The target is a DUF5329 family protein from Spartinivicinus, possibly a single domain of it.

Target sequence: MFNLVNKLLLMTTLFSLTIPTFSNSQADIANNESRAWGSEQQEEVAHLLEFVRNSACTMMRNGASHNSLEAAQHILNKYDYFKEDIQTTERFIQLAASRSTLTGKDYQVQCNNQPSVTSRDWLMTELQNFRSNQYQY

Starting nanobody, numbered sequentially like the target: DVQLQASGGGSVQAGGSLRLSCVASQNISSFFTMGWYRQVPGSQRERVALINILGTSYAGSVEGRFTISRDNAKNSIYLQMNNLKPEDSAVYYCRARHGGIYWGQGTQVTVSS

Co-folded model of the target and the binder:
């Protein structure tokens, strides 16, 4: 009786070993992900940096105000710091442009007399606008 | 408003090299995306290479053979094209992006067998 139960546990273990065969093409997925950071993401990120720089809006980081030139340079500095972890434009926004690395506080953006918005939401909206217009290329 | 002047096109045998130049009418900051596109009759313009503050990128068909570069002192970008193939024959256009999209006039590249 114990030997039959052990044989059944071995068959269950073999069933568990077959689960990795459902993981198709992990190397292919990794290759596709590395190729995904290409010209499209390069142009999207450069557009967002130019958009910030030209916005004439104020970025508030940890209670201090920064003009649009300072904001764009700060985001670029964070891009350089995180670039090995940035494979998509959304990851760029998340890691370089959304919140303080030190305090975890979200960056706020104030344009004219409008209510402030998070930098994350502001840039995600602009990314959607950019993608809507990319077929003019 | 940015005006772009492309030059350096010509005819070459397969395996040869050409260098394209594009001069901008005003100072181009490193935040601008500059690039080369190409078009064969009956097709859309396709991206060949881009350069901006984040670096360079290439179409897969030209990677390893073509090199884009920028000289900010001359307001210029360049495309060094090596090991040219007949499939590279096209009109090549310089493009600048800085809030809007600006195109230079094309320069013809012809690669014969």
């Amino acid at each position: 009786m114990f030997n039959l139960v052990n044989k059944l546990l071995l068959m269950t273990t073999l069933f568990s070993l077959t689960i990795p065969t459902f993981s198709n093409s992990q190397a292919d997925i990794a290759n596709n992900e590395s190729r995904a950071w290409g010209s499209e993401q390069q142009e999207e990120v450069a557009h967002l940096l130019e958009f910030v720089r030209n916005s004439a809006c104020t970025m508030m980081r940890n209670g201090a105000s920064h003009n649009s030139l300072e904001a764009a340079q700060h985001i670029l500095n964070k891009y350089d710091y995180f670039k090995e972890d940035i494979q998509t434009t959304e990851r760029f926004i998340q890691l370089a442009a959304s919140r303080s690395t030190l305090t975890g506080k979200d960056y706020q953006v104030q344009c004219n007399n409008q209510p402030s918005v998070t930098s994350r939401d502001w840039l995600m909206t602009e990314l959607q606008n950019f993608r809507s217009n990319q077929y003019q290329y | 408003d940015v005006q772009l002047q492309a030059s350096g096109g010509g005819s070459v045998q397969a395996g040869g090299s050409l260098r394209l130049s594009c001069v901008a009418s005003q100072n181009i900051s490193s935040f601008f995306t500059m690039g080369w596109y190409r078009q064969v009759p009956g097709s859309q313009r396709e991206r060949v290479a881009l350069i901006n503050i984040l670096g360079t990128s290439y179409a897969g068909s030209v990677e390893g053979r073509f090199t884009i570069s920028r000289d900010n002192a001359k307001n210029s970008i360049y495309l060094q094209m090596n090991n040219l193939k007949p499939e590279d024959s096209a009109v090549y256009y310089c493009r600048a992006r800085h809030g809007g999209i600006y195109w230079g006039q094309g320069t013809q590249v012809t690669v014969s067998s």

All structures and binding effects described here are computed; none is measured.

## Variant 1: G55F

G55F is predicted to be very harmful relative to the starting design, which serves as the reference. In CDR2, the backbone of G55 hydrogen-bonds to target Q42, whereas the variant has no reliable placement on the target. A phenyl ring may crowd this close approach, or the loop may need glycine's flexibility. The edit is dropped.

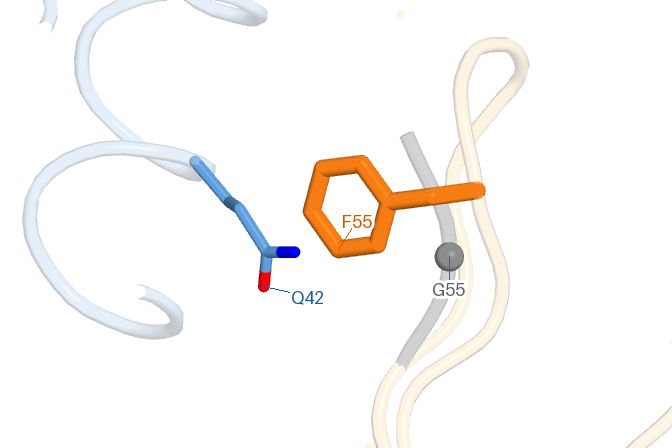
G55F near target Q42, with the old side chain gray, the new one orange and target residues blue. In every panel, a dashed line is a polar contact in that particular model; the text goes by what most predictions agree on, which may be fewer bonds.

## Variant 2: L54F and R97G

With L54F and R97G, the modelled interaction gets much weaker. In the reference, CDR2 residue L54 rests against target Q42, V45 and Y79, while CDR3 residue R97 forms a salt bridge with target E43 and touches F130. The variant's binding position is uncertain. Either the bulkier ring or the lost charge could be responsible, and neither edit is kept.

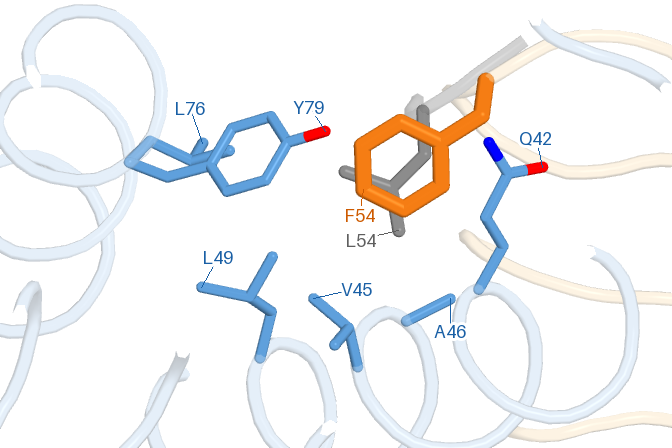
L54F among target Q42, V45, A46, L49, L76 and Y79.

## Variant 3: I53L and G99F

I53L together with G99F is predicted to be strongly harmful. Binder I53 in CDR2 originally contacts target L76, and G99 in CDR3 has no persistent partner. No dependable complex emerges after the edits. Altered branching at 53 or a large ring at 99 may fit poorly, so the cause remains open. The reference stands.

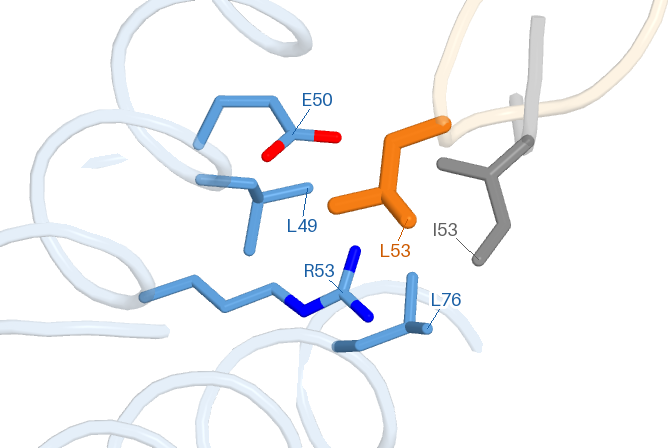
I53L beside target L49, E50, R53 and L76.

## Variant 4: S29L and G99R

The modelled interaction gets stronger with S29L and G99R. Position 29 in CDR1 makes no lasting target contact as either residue. Unlike glycine, R99 reaches the target, forming a salt bridge with E126 and lying against N133. This charge pairing is a plausible source of the gain, although the edits are not tested separately.

The nanobody also repositions. Its I53 gains contact with target A46 and L49, its F31 moves from target L49 and R53 to N54, and its N52 loses a hydrogen bond to the backbone of target Q42. This variant becomes the reference.

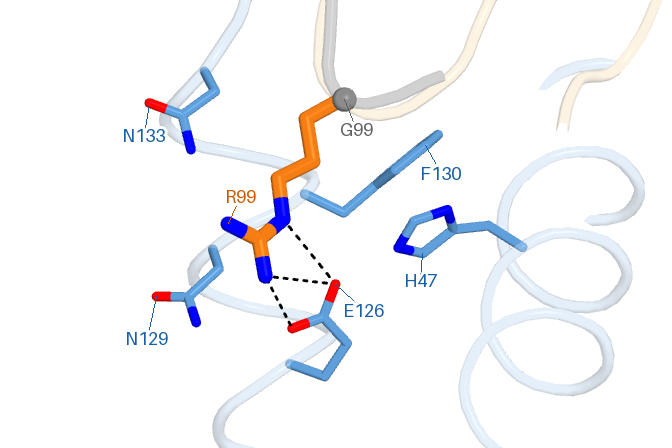
G99R near target E126, N129, F130 and N133, with the old binder superimposed on the new pose.

## Variant 5: T33M and L50S

Combining T33M and L50S makes the modelled interaction far weaker. Binder T33 in CDR1 and L50 in CDR2 both lie against target E43, and the variant cannot be placed with confidence. Lengthening one side chain while shortening the other may spoil the fit around that glutamate. Both edits are discarded.

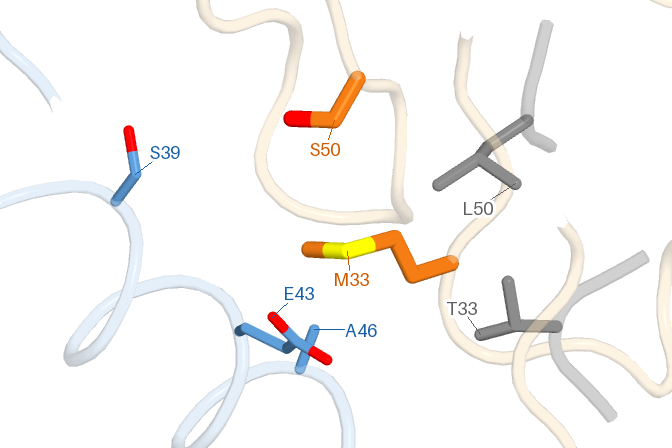
T33M and L50S near target S39, E43 and A46.

## Variant 6: L54V and I101F

The pair L54V and I101F is predicted to be very harmful. In the reference, binder L54 occupies a largely nonpolar patch of target V45, A46, L49 and Y79. CDR3 residue I101 makes backbone-to-backbone hydrogen bonds with target Y135 and Y137 and touches Q136. The variant finds no convincing binding position. Valine may be too short for the patch, though phenylalanine at 101 could also interfere. The reference is retained.

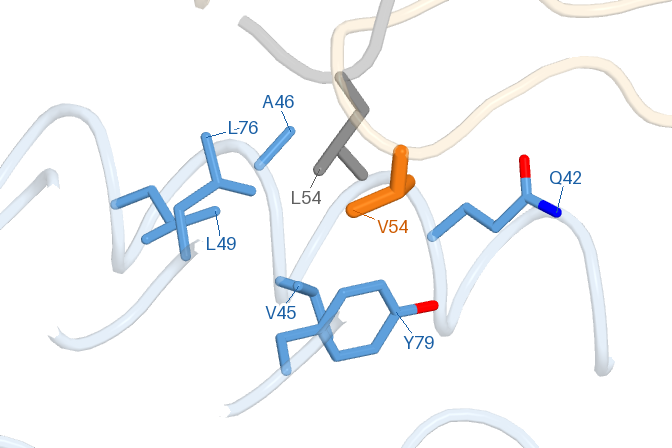
L54V among target Q42, V45, A46, L49, L76 and Y79.

## Variant 7: N52W

N52W alone weakens the modelled interaction greatly. CDR2 residue N52 sits against A46 on a target helix, and with tryptophan the arrangement of the complex becomes uncertain. Alanine's small side chain lets the binder come close, probably leaving too little room for an indole ring. N52 stays.

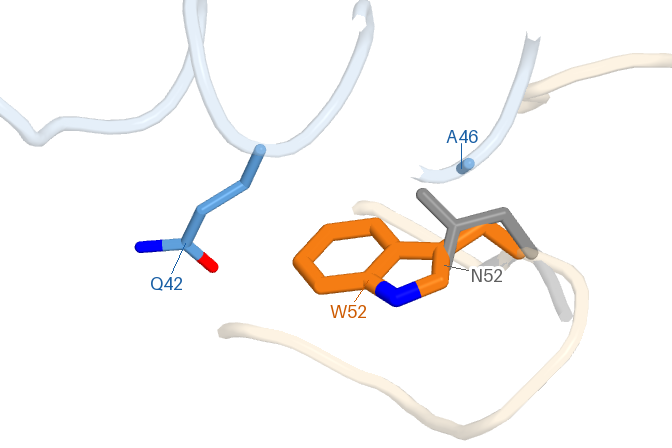
N52W near target Q42 and A46, with the variant superimposed on the earlier design's pose.

## Variant 8: F32S

F32S is predicted to be helpful. The CDR1 phenylalanine makes no consistent target contact, whereas serine settles against target H47 and E50. A small polar side chain seems to suit these polar helix residues better than a large ring. Elsewhere, binder L54 gains contact with target Q42, while binder F31 leaves target N54 and binder I53 leaves target E50 and R53. The edit is carried into the new reference.

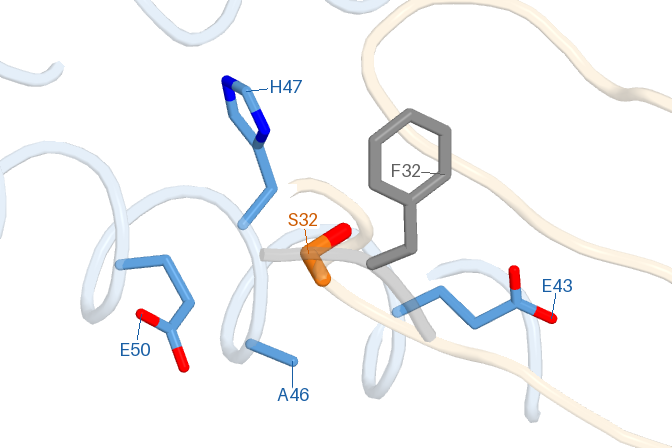
F32S near target E43, A46, H47 and E50, with the old binder superimposed on the new pose.

## Variant 9: S32N and H98Q

S32N and H98Q give a weaker modelled interaction. Binder N32 keeps serine's contacts with target H47 and E50 and adds a hydrogen bond to H47. In CDR3, H98 only grazes target H47 and F130, and Q98 grazes F130 alone. These contacts do not readily explain the decline, but they show that an added hydrogen bond need not improve a design. Neither edit is adopted.

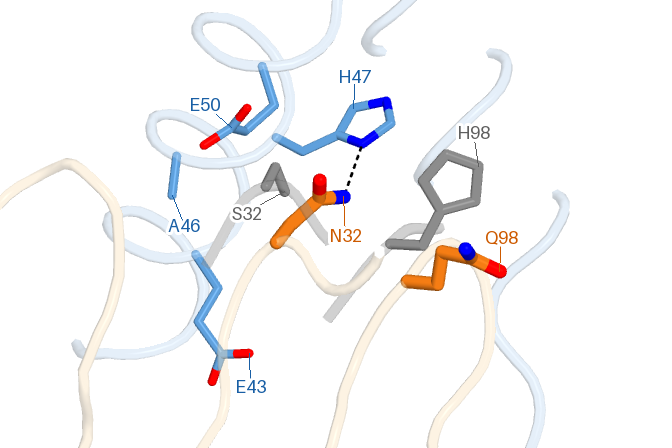
S32N and H98Q near target E43, A46, H47 and E50.

## Variant 10: L54I and I101Q

For L54I with I101Q, the predicted effect is harmful. Binder I54 touches the same target residues as leucine: Q42, V45 and Y79. Binder Q101, however, loses isoleucine's backbone hydrogen bonds to target Y135 and Y137 and its contact with Q136, and neighbouring Y102 separates from target Y137. Detachment from the target's C-terminal end may contribute, as may a subtly poorer fit at 54. The reference is unchanged.

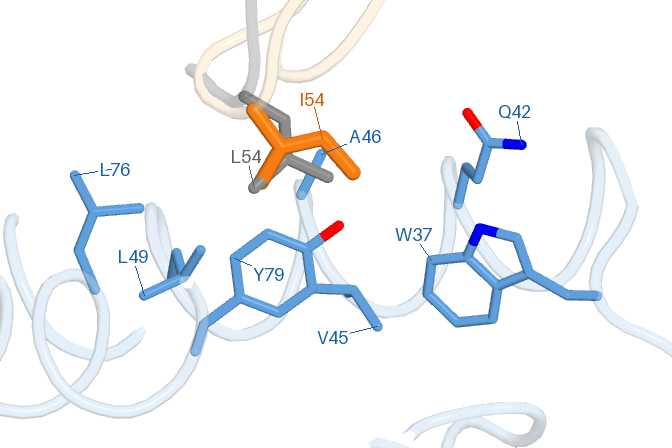
L54I among target W37, Q42, V45, A46, L49, L76 and Y79.

## Variant 11: S32I and Y102Q

The modelled interaction becomes much weaker with S32I and Y102Q. Binder I32 contacts target A46 and H47 instead of H47 and E50, bringing a branched nonpolar group to a partly polar site. In CDR3, Q102 loses tyrosine's contact with target Y137, and binder I101 also lets go of target Y135, Q136 and Y137. Either edit could account for the decline, and both are dropped.

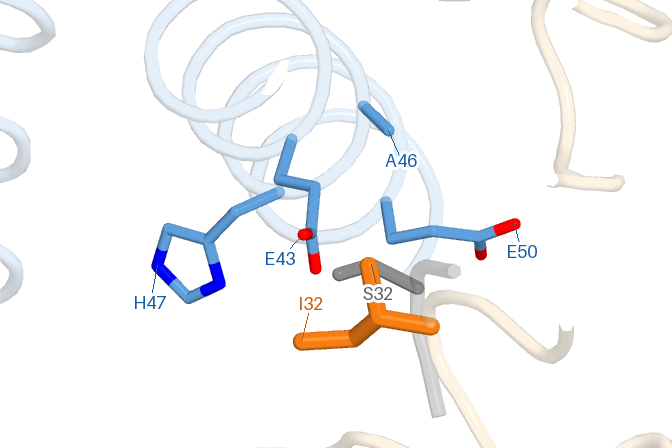
S32I near target E43, A46, H47 and E50.

## Variant 12: R97G and Y102G

R97G plus Y102G is predicted to be severely harmful. Binder R97 bridges to target E40 and E43 and rests on F130, whereas G97 merely brushes Y137. Binder G102 loses the tyrosine's contact with target Y137.

The nanobody moves, separating its S32 from target H47 and its T33 and R95 from target E43. Its framework residue R47 forms a salt bridge with E43 instead, and its F31 and I53 reach target R53 and L76, respectively. These new contacts apparently fail to compensate, and the reference remains.

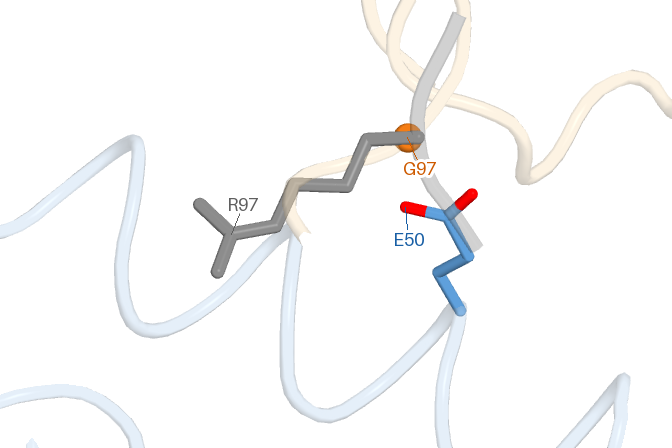
R97G near target E50, with the old binder superimposed on the new pose.

## Variant 13: S32H and R95N

Introducing S32H and R95N leaves the modelled interaction far weaker. In the reference, binder S32 fits against target H47 and E50, and R95 in CDR3 forms a salt bridge with target E43. The variant yields no trustworthy complex. Histidine may crowd the helix, and the short, neutral asparagine cannot replace the charge pair. Neither edit is retained.

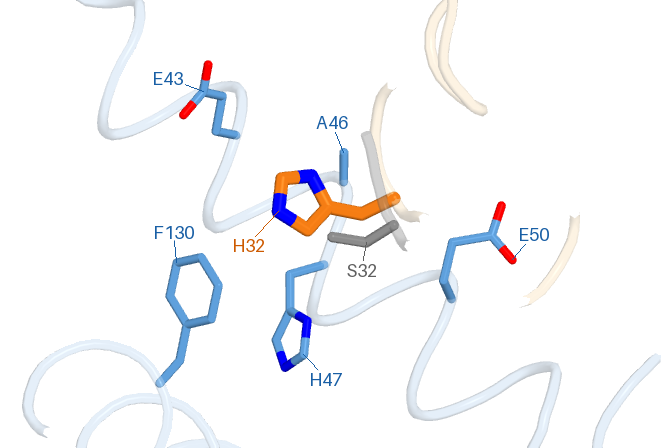
S32H near target E43, A46, H47, E50 and F130.

## Variant 14: R97S and R99G

R97S with R99G is predicted to be harmful. Binder S97 loses the salt bridges to target E40 and E43, keeping only faint contact with E43, E50 and F130. Binder G99 gives up the bridge to target E126 and contact with F130, and its backbone hydrogen-bonds to target E50.

As the nanobody resettles, its F31 meets target L49, E50 and R53, while its S32, L50 and I53 leave target H47, E43 and A46, respectively. This suggests that the arginines help fix its orientation. The reference keeps both.

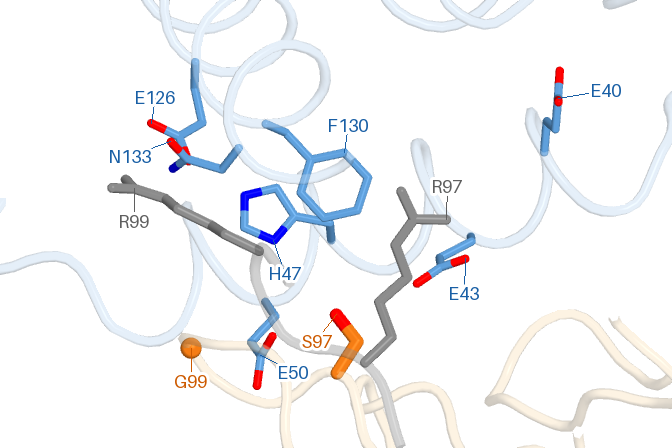
R97S and R99G near target E40, E43, H47, E50, E126, F130 and N133.

## Variant 15: M34L and H98N

M34L and H98N strengthen the modelled interaction. Neither methionine nor leucine at CDR1 position 34 maintains a target contact, and binder N98, like histidine, only skims target H47 and F130. Binder I101 even loses its contacts with target Y135, Q136 and Y137, so these appear dispensable here. The contacts do not explain the gain, which might reflect internal packing or loop shape. Both edits are kept.

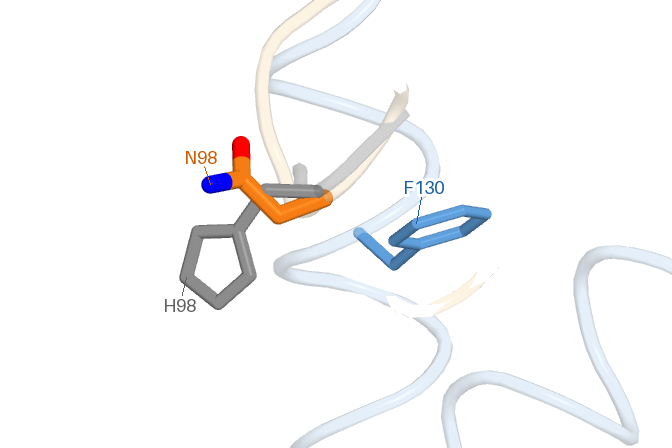
H98N near target F130.

## What the predictions favor

Variant 15 is the best design, carrying S29L, F32S, M34L, H98N and G99R. Its modelled interaction is much stronger than the starting design's, and its interface is predicted with confidence.

Final sequence: DVQLQASGGGSVQAGGSLRLSCVASQNILSFSTLGWYRQVPGSQRERVALINILGTSYAGSVEGRFTISRDNAKNSIYLQMNNLKPEDSAVYYCRARNRGIYWGQGTQVTVSS

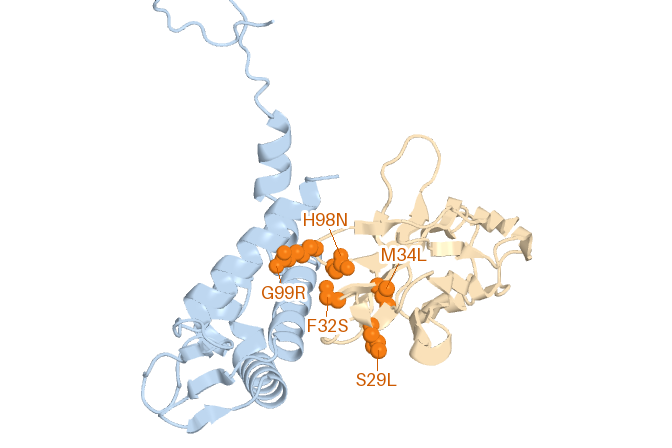
The final complex, with the target pale blue, the binder pale orange and side chains that differ from the start as orange spheres.

The predictions favor long, positive CDR3 side chains facing the glutamates of the target's helices. Binder R95 pairs with target E43, R97 with E40 and E43, and R99 with E126. Both R97 and R99 also lie against target F130, with R97 hydrogen-bonding to Q134 and R99 touching N129 and N133.

In CDR2, they favor aliphatic side chains, with I53 against target A46 and L49, and L54 against target Q42, V45, A46 and Y79. Close approaches suit compact residues: binder S32 at target H47 and E50, binder N52 at target A46, and glycine at binder position 55. Binder T33 and L50 flank target E43, and framework R47 hydrogen-bonds to target S39.

The clearest edits to avoid are large aromatic residues at binder positions 52 and 55, each predicted to be very harmful alone. Removing CDR3 arginines, replacing L54 or enlarging S32 is also disfavored, although that evidence comes mostly from paired edits.